The starting design is a 122-residue nanobody against a bacterial DUS-like FMN-binding domain-containing protein.

Target: MGTSSFSFEKIRNGVVLAELGGYGDGPYCAKHGAGAALVMLGTYIVDAGDSVPYPAHFVFKPGRSNYARYLQEHIGIARASGTQVGISVISVNISDTLEFLKVVQEAGADYASLCVHSTMKMFLRVGLGSALCRRENWENLRKWAKEILKAAQIPVIFKIGIHDTPDTIEAVDVIADAGIPIVHINVGNTGPGSKGLAMLERLRSKCPFLIGGGGVKDIEGARRVLKAGADAVAIGTAAMKDPDFCGRIQNLLTV

Starting design: QVQLQESGGGLVQAGGSLRLSCAASGNTFDINFMGWYRQAPGKEREFVASIILIGSTYYADSVKGRFTISRDNAKNTVYLQMNSLKPEDTAVYYCAVASDLLGLDSEAGGYWGQGTQVTVSS

Structure prediction before any mutation:
Amino acid sequence: MGTSSFSFEKIRNGVVLAELGGYGDGPYCAKHGAGAALVMLGTYIVDAGDSVPYPAHFVFKPGRSNYARYLQEHIGIARASGTQVGISVISVNISDTLEFLKVVQEAGADYASLCVHSTMKMFLRVGLGSALCRRENWENLRKWAKEILKAAQIPVIFKIGIHDTPDTIEAVDVIADAGIPIVHINVGNTGPGSKGLAMLERLRSKCPFLIGGGGVKDIEGARRVLKAGADAVAIGTAAMKDPDFCGRIQNLLTV
Amino acid sequence: QVQLQESGGGLVQAGGSLRLSCAASGNTFDINFMGWYRQAPGKEREFVASIILIGSTYYADSVKGRFTISRDNAKNTVYLQMNSLKPEDTAVYYCAVASDLLGLDSEAGGYWGQGTQVTVSS
Repeated sequence: MGTSSFSFEKIRNGVVLAELGGYGDGPYCAKHGAGAALVMLGTYIVDAGDSVPYPAHFVFKPGRSNYARYLQEHIGIARASGTQVGISVISVNISDTLEFLKVVQEAGADYASLCVHSTMKMFLRVGLGSALCRRENWENLRKWAKEILKAAQIPVIFKIGIHDTPDTIEAVDVIADAGIPIVHINVGNTGPGSKGLAMLERLRSKCPFLIGGGGVKDIEGARRVLKAGADAVAIGTAAMKDPDFCGRIQNLLTV
Repeated sequence: QVQLQESGGGLVQAGGSLRLSCAASGNTFDINFMGWYRQAPGKEREFVASIILIGSTYYADSVKGRFTISRDNAKNTVYLQMNSLKPEDTAVYYCAVASDLLGLDSEAGGYWGQGTQVTVSS
């Protein structure tokens, strides 16, 4: 499956409600993402273990029977606000990720996202999460990207972070070269003159579509992110604090 | 550039109670999750409890019903009320904060306190 036919115009210059790891389910996204262009549920962990240090209702055992009904229900709830809907996932086994993504597509999500930003020990120990962006793991990063592209019938976002590794910016070249169409990055701070804004400026030429965020708390912050080169702006904490925030920012950006 | 200051640890008899506090200062806008982890000698750091900005709480099974996490958002402070303490609760307790839980169980993904010792005598 190539990505040449995908259009991102529904989310371009728009607000993305960022996945809130451990809390962002369908009801949360329906309420706090009202008016956003895209809402991201998750991140969900698919893992066979019994003691994942993460809220239990965001952890699924491998196998479609454990999450298919949940995904249908929660995607439906989130979509009721009229937004595009995405689902974020992470697992230690690529086969578990691929099966989950297949079910996400069947359940009607508009986007999927691979979490490449986690620093949880369970992922770092096996060179996954944010460690997948480390130079020594780029062969595996390429493998994950290619396998996901073969399985995907909807756009898949790779969400990366600035924690744990200095190789992250260069890893975006690996991700984009493999054919992944969208990268999402939380740069930590998007205030005037910030290192985060400078990082967005460096990334803008490296991938076809860039979702940028980090500490966006008002319209001026959102505009700075877009001006720095992001194609859409991600909102996290501000939306948790104020369920009207995404809609307000989205309206201000469209005028 | 978040600093964390823990307090409230100490020695207590089994069945007793302690209250831990952790105040965050610095650039705290993006602190959505606050929580507690613990590490007993010779063991890996394990999750104890977390609370999100809008009040939902999560607990490890081993402490559920005995420990209560709360936070004061105006003070950027998280609390852990530990009741019915057992010798197996003996550990160094670490405060941690982050923007989401995908980073809270390692120092690489969030900000961590120096830890406060809790010792429960039998």

Numbering is sequential along each chain and follows no antibody scheme. The binder's CDR1 rests on target Gly215 and Thr237, and CDR2 on target Tyr23, Pro55 and Met240. CDR3 sets Leu102 among target Gly21, Thr43 and Tyr54 and runs along the target's Ser118–Lys121 stretch. All structures here are predicted, and each outcome comes from comparing computed interfaces rather than from measurement.

## Step 1: I52L+I54E

In CDR2, both isoleucines lie against target Tyr23, and Ile54 also meets target Met240. I52L+I54E is predicted to be strongly unfavorable for binding, so the starting design remains the current lead. Both new residues reach Tyr23, but Glu54 loses Met240. A carboxylate probably suits this hydrophobic patch poorly, though Leu52 may contribute.

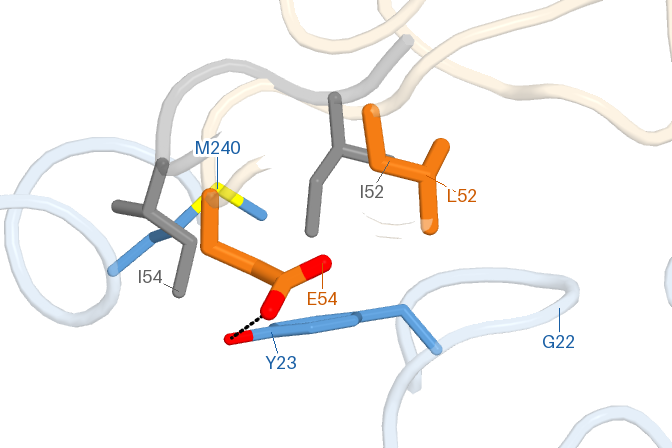
I52L+I54E near target Tyr23 and Met240, with old side chains gray, new ones orange and target residues blue. Here and below, any dashes link polar atoms that lie close in one sampled model; the text goes by what most predictions agree on, which may be fewer bonds.

## Step 2: F33A+L101M

Phe33 in CDR1 touches target Leu20, and Leu101 in CDR3 touches target Tyr54 and Pro55. The F33A+L101M variant is a keeper: it is predicted to bind better and becomes the current lead. Met101 retains both contacts and adds a backbone hydrogen bond with target Gly21. Ala33's backbone bonds to target Tyr23, and binder Asp100 takes over Leu20. Removing the ring may let the loops settle closer, but neither swap is tested alone.

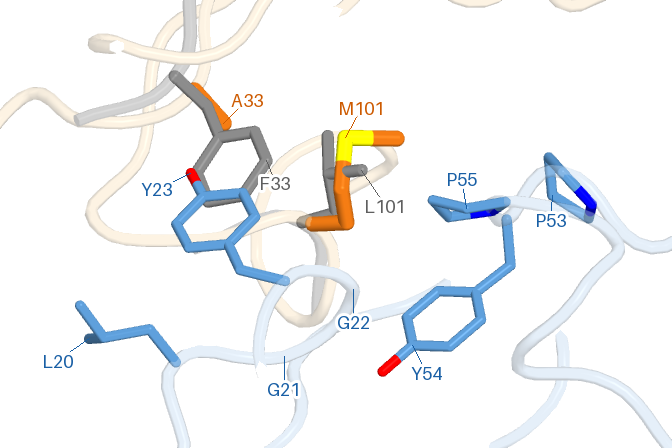
F33A+L101M beside target Leu20, Gly21, Tyr23, Tyr54 and Pro55.

## Step 3: D105S+A108I

In CDR3, Asp105 pairs backbones with target Lys121, while Ala108 only grazes the target. Carrying D105S+A108I, the binder underperforms the current lead in predicted binding. Ile108 reaches target Thr119, Leu124 and Asp164, and Ser105 trades the backbone bond for contact with target Met120. The added packing apparently cannot replace what Asp105 supplies.

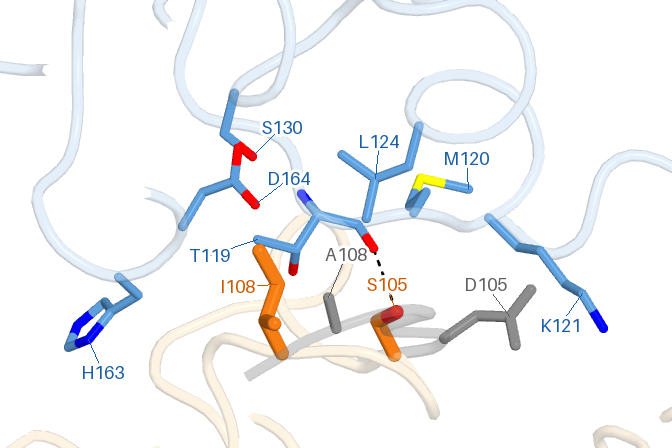
D105S+A108I among target Thr119, Met120, Lys121, Leu124 and Asp164.

## Step 4: M101L+L102R

Met101 contacts target Gly21, Tyr54 and Pro55. Its CDR3 neighbor Leu102 occupies a pocket formed by target Gly21, Thr43, Tyr54, Cys115 and Ser118. M101L+L102R is computed to be unfavorable for binding. Leu101 keeps only Pro55. Arg102 forms a salt bridge with target Glu19 but sits near target Lys159, whose like charge may offset the gain.

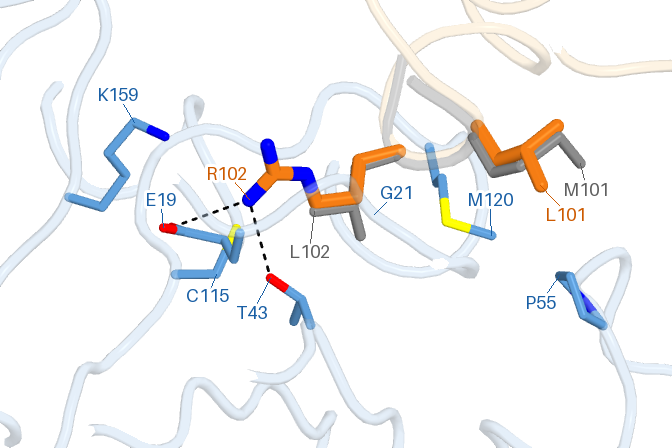
M101L+L102R with target Glu19, Thr43, Pro55 and Lys159.

## Step 5: D100Y+L102V

Asp100 in CDR3 lies on target Leu20 and hydrogen-bonds to the target's Gly21 backbone, while Leu102 fills the pocket. The D100Y+L102V variant is dropped, with far worse predicted binding. The pose shifts, Tyr100 meets target His117, and Val102 hardly engages. A bulky ring beside a shortened anchor plausibly unseats the loop.

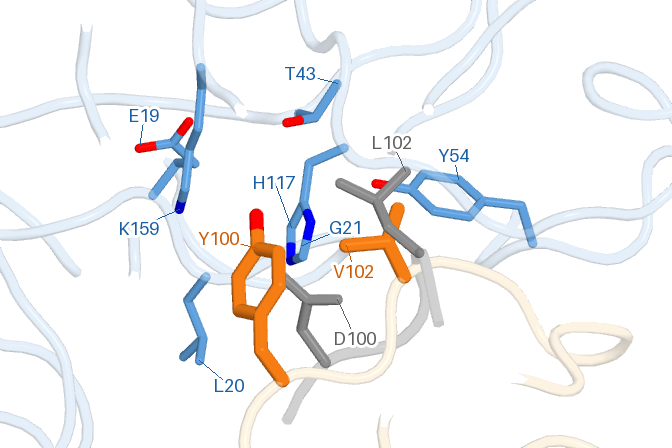
D100Y+L102V near target Leu20, Gly21, Tyr54 and His117.

## Step 6: L53I+Y58N

In CDR2, Leu53 rests on target Met240 and Lys241, and Tyr58 on target Pro55. With L53I+Y58N, the binder roughly matches the current lead in predicted binding, and the swaps are not kept. Ile53 holds only Met240 and Asn58 makes little contact, suggesting that packing on Lys241 and Pro55 from these positions matters little.

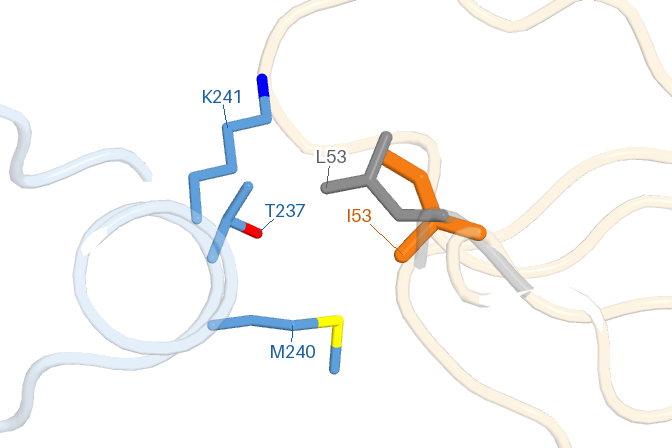
L53I beside target Thr237, Met240 and Lys241.

## Step 7: Y58F+L102F

Tyr58 touches target Pro55, and Leu102, seated in its pocket, makes backbone hydrogen bonds to target Ser118, Thr119 and Met120. Y58F+L102F is modelled as unfavorable for binding. Phe58 keeps Pro55. Phe102 packs widely but loses those bonds, and binder Asp100 leaves target Gly21. The larger ring seems to displace the backbone.

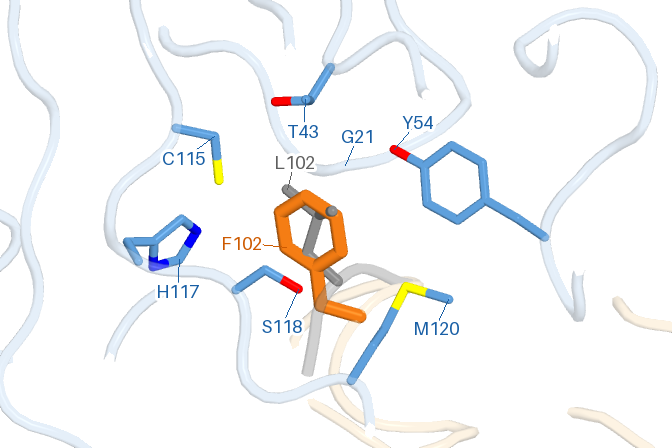
L102F among target Thr43, Tyr54, Cys115, Ser118 and Met120.

## Step 8: L102A+G103M

Leu102 spans the pocket, while the adjacent Gly103 only brushes target Thr119. The L102A+G103M variant is dropped, as it is expected to bind far worse. Ala102 keeps two backbone bonds but packs only against target Ser118. Met103 bonds to Thr119 through its backbone and reaches target His163, which probably cannot compensate for a nearly empty pocket.

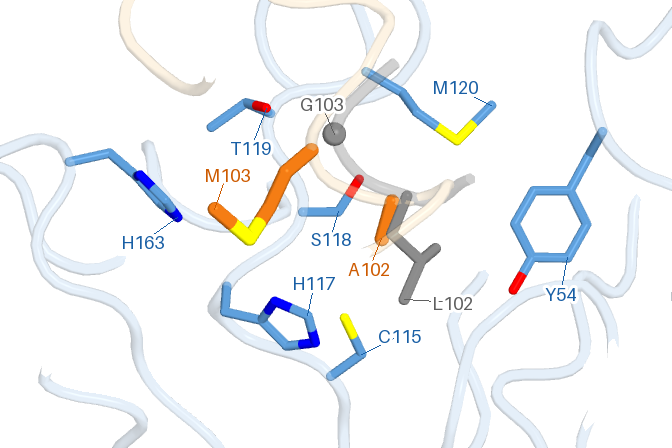
L102A+G103M with target Tyr54, Ser118, Thr119 and His163.

## Step 9: N32L+I52V

Asn32 in CDR1 hydrogen-bonds to target Thr237 and Tyr23, and Ile52 leans on that same tyrosine. The binder carrying N32L+I52V falls short of the current lead in predicted binding. Val52 retains its contact, while Leu32 touches target Leu20, Thr237 and Met240 without either bond. Losing those polar links is the likely cost.

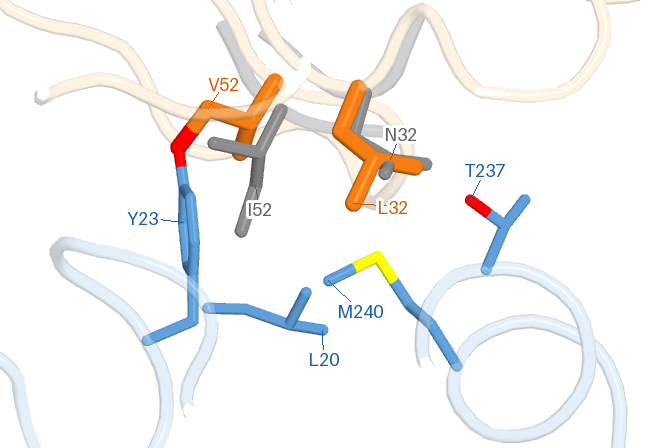
N32L+I52V near target Leu20, Tyr23, Thr237 and Met240.

## Step 10: D100E+M101G

Asp100 and Met101 both bond to the target's Gly21 backbone, and Met101 also covers target Tyr54 and Pro55. D100E+M101G is predicted to be highly unfavorable for binding. Both new residues make only glancing contact, and the pose shifts. A longer acid next to a flexible glycine may no longer hold the loop's shape.

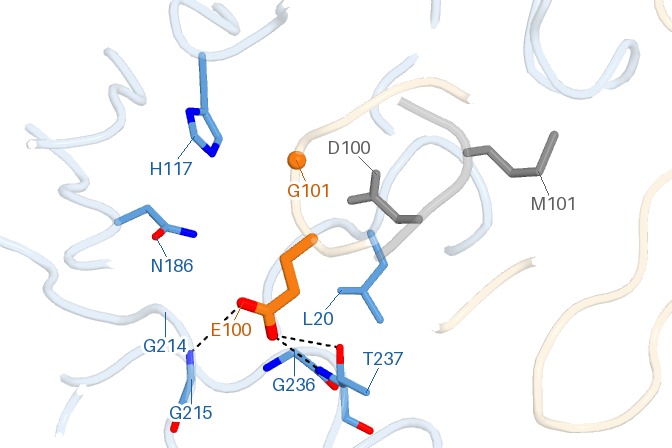
D100E+M101G near target Leu20, His117 and Thr237, with the old binder laid onto the new pose.

## Step 11: Y58M+L102F

Tyr58 sits on target Pro55, and Leu102 ties its backbone to target Ser118–Met120. The Y58M+L102F variant is dropped for weaker computed binding. Met58 moves to target Pro53 and Tyr54. Phe102's backbone bonds only to target Thr119, and binder Asp100 again loses target Gly21. The resemblance to step 7 points to the shared phenylalanine.

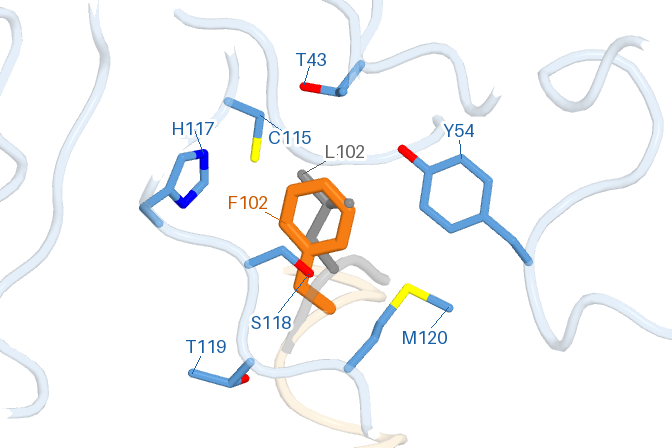
L102F beside target Tyr54, His117, Ser118, Thr119 and Met120.

## Step 12: G103K+S106T

In CDR3, Gly103 skims target Thr119 and Ser106 hydrogen-bonds to it. Carrying G103K+S106T, the binder outperforms the current lead in predicted binding and replaces it. Lys103 forms a salt bridge with target Asp164, lies along target His117 and bonds to its backbone. Thr106 keeps the hydroxyl and adds packing and a second bond to Thr119. Either swap could explain the gain.

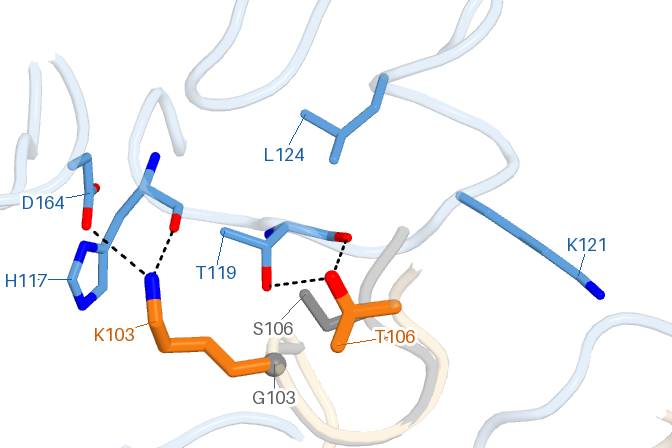
G103K+S106T with target His117, Thr119 and Asp164.

## Step 13: L53F+L102V

Leu53 contacts target Met240 and Lys241, and Leu102 occupies the pocket. L53F+L102V is modelled as very unfavorable for binding. Phe53 keeps both partners, but Val102 loses target Gly21, Cys115 and the backbone bond with target Met120. Valine is probably too short, consistent with step 5.

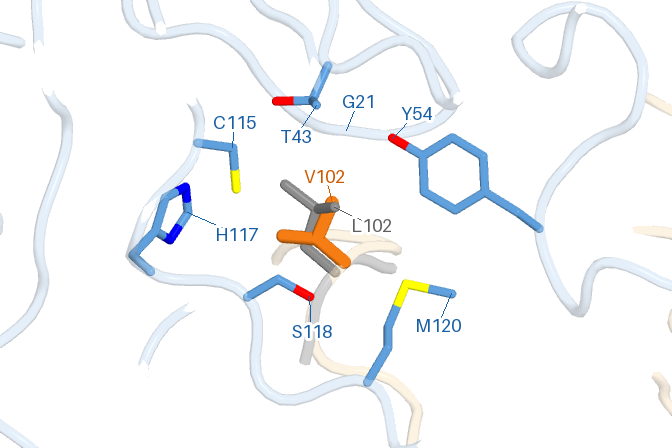
L102V among target Gly21, Thr43, Tyr54, Cys115 and Met120.

## Step 14: D100E+L102I

Asp100 rests on target Leu20 and Gly21, next to Leu102's pocket. The D100E+L102I variant is dropped; its predicted binding is much weaker. Glu100 hydrogen-bonds to target His117, Ile102 finds no stable contact, and binder Phe29 and Asn32 lose target Thr237. The longer acid, or isoleucine's branching near the backbone, may keep CDR3 from seating.

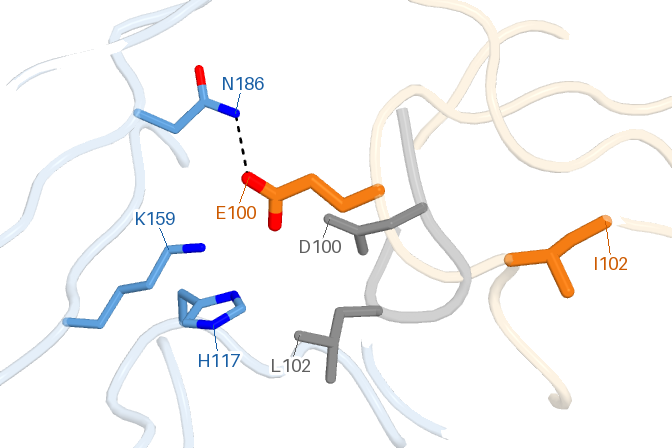
D100E+L102I near target His117, Lys159 and Asn186, with the old binder laid onto the new pose.

## Step 15: F29S+T106I

Phe29 in CDR1 covers target Gly215, Lys217, Thr237 and Ala238, and Thr106 bonds twice to target Thr119. With F29S+T106I, the binder trails the current lead in expected binding. Ser29 scarcely reaches the surface, and Ile106 touches Thr119 but has no hydroxyl to bond with. Both losses plausibly count.

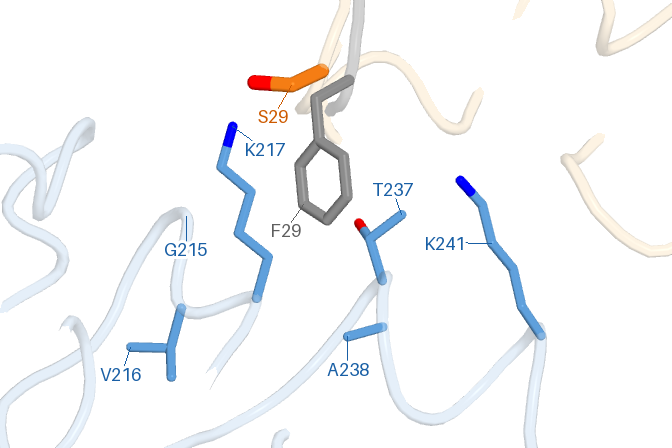
F29S beside target Gly215, Lys217, Thr237 and Ala238.

## Step 16: D105N+E107P

In CDR3, Asp105 and Glu107 both contact target Lys121, and Glu107 forms a salt bridge with target Arg125. D105N+E107P is computed to be strongly unfavorable for binding. Asn105 touches only target Met120, Pro107 has no lasting partner, and binder Thr106 loses a bond. Removing two acids from a basic patch is a likely cause, and proline may also distort the loop.

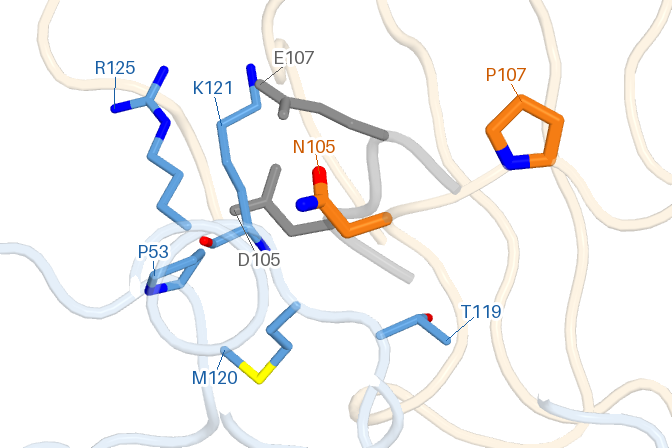
D105N+E107P near target Met120, Lys121 and Arg125.

## The final design and what the target wants

The best design carries F33A+L101M+G103K+S106T. It is predicted to bind far better than the start, with a confidently modelled interface.

Final design: QVQLQESGGGLVQAGGSLRLSCAASGNTFDINAMGWYRQAPGKEREFVASIILIGSTYYADSVKGRFTISRDNAKNTVYLQMNSLKPEDTAVYYCAVASDMLKLDTEAGGYWGQGTQVTVSS

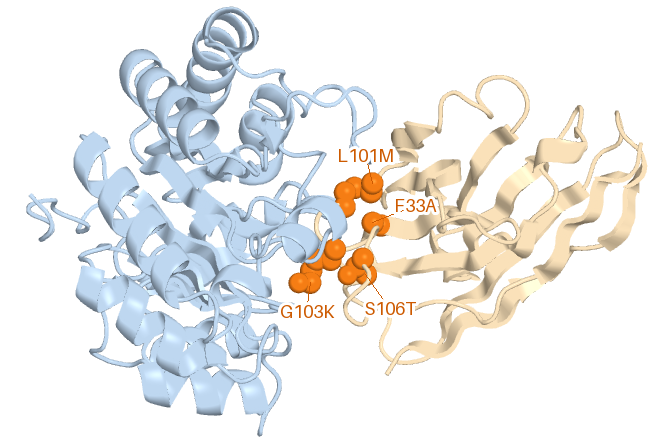
The whole final complex, with the target pale blue, the binder pale orange and side chains that differ from the start as orange spheres.

Because the swaps come in pairs, preferences at single positions are inferred. Above all, the predictions favor leucine at binder position 102, filling the pocket while its backbone bonds to target Ser118–Met120. Around it they favor aspartate at 100, methionine at 101 together with alanine at 33, lysine at 103 facing target Asp164, a hydroxyl at 106, and acids at 105 and 107 facing target Lys121 and Arg125.

Outside CDR3, they favor an aromatic ring at binder position 29, hydrogen bonding from Asn32 to target Thr237, and hydrophobic side chains at 52 and 54. Positions 53 and 58 look more tolerant. The predictions argue against smaller, aromatic, charged or beta-branched residues at 102, larger ones at 100, an acid at 54, and giving up hydrogen bonds for extra packing.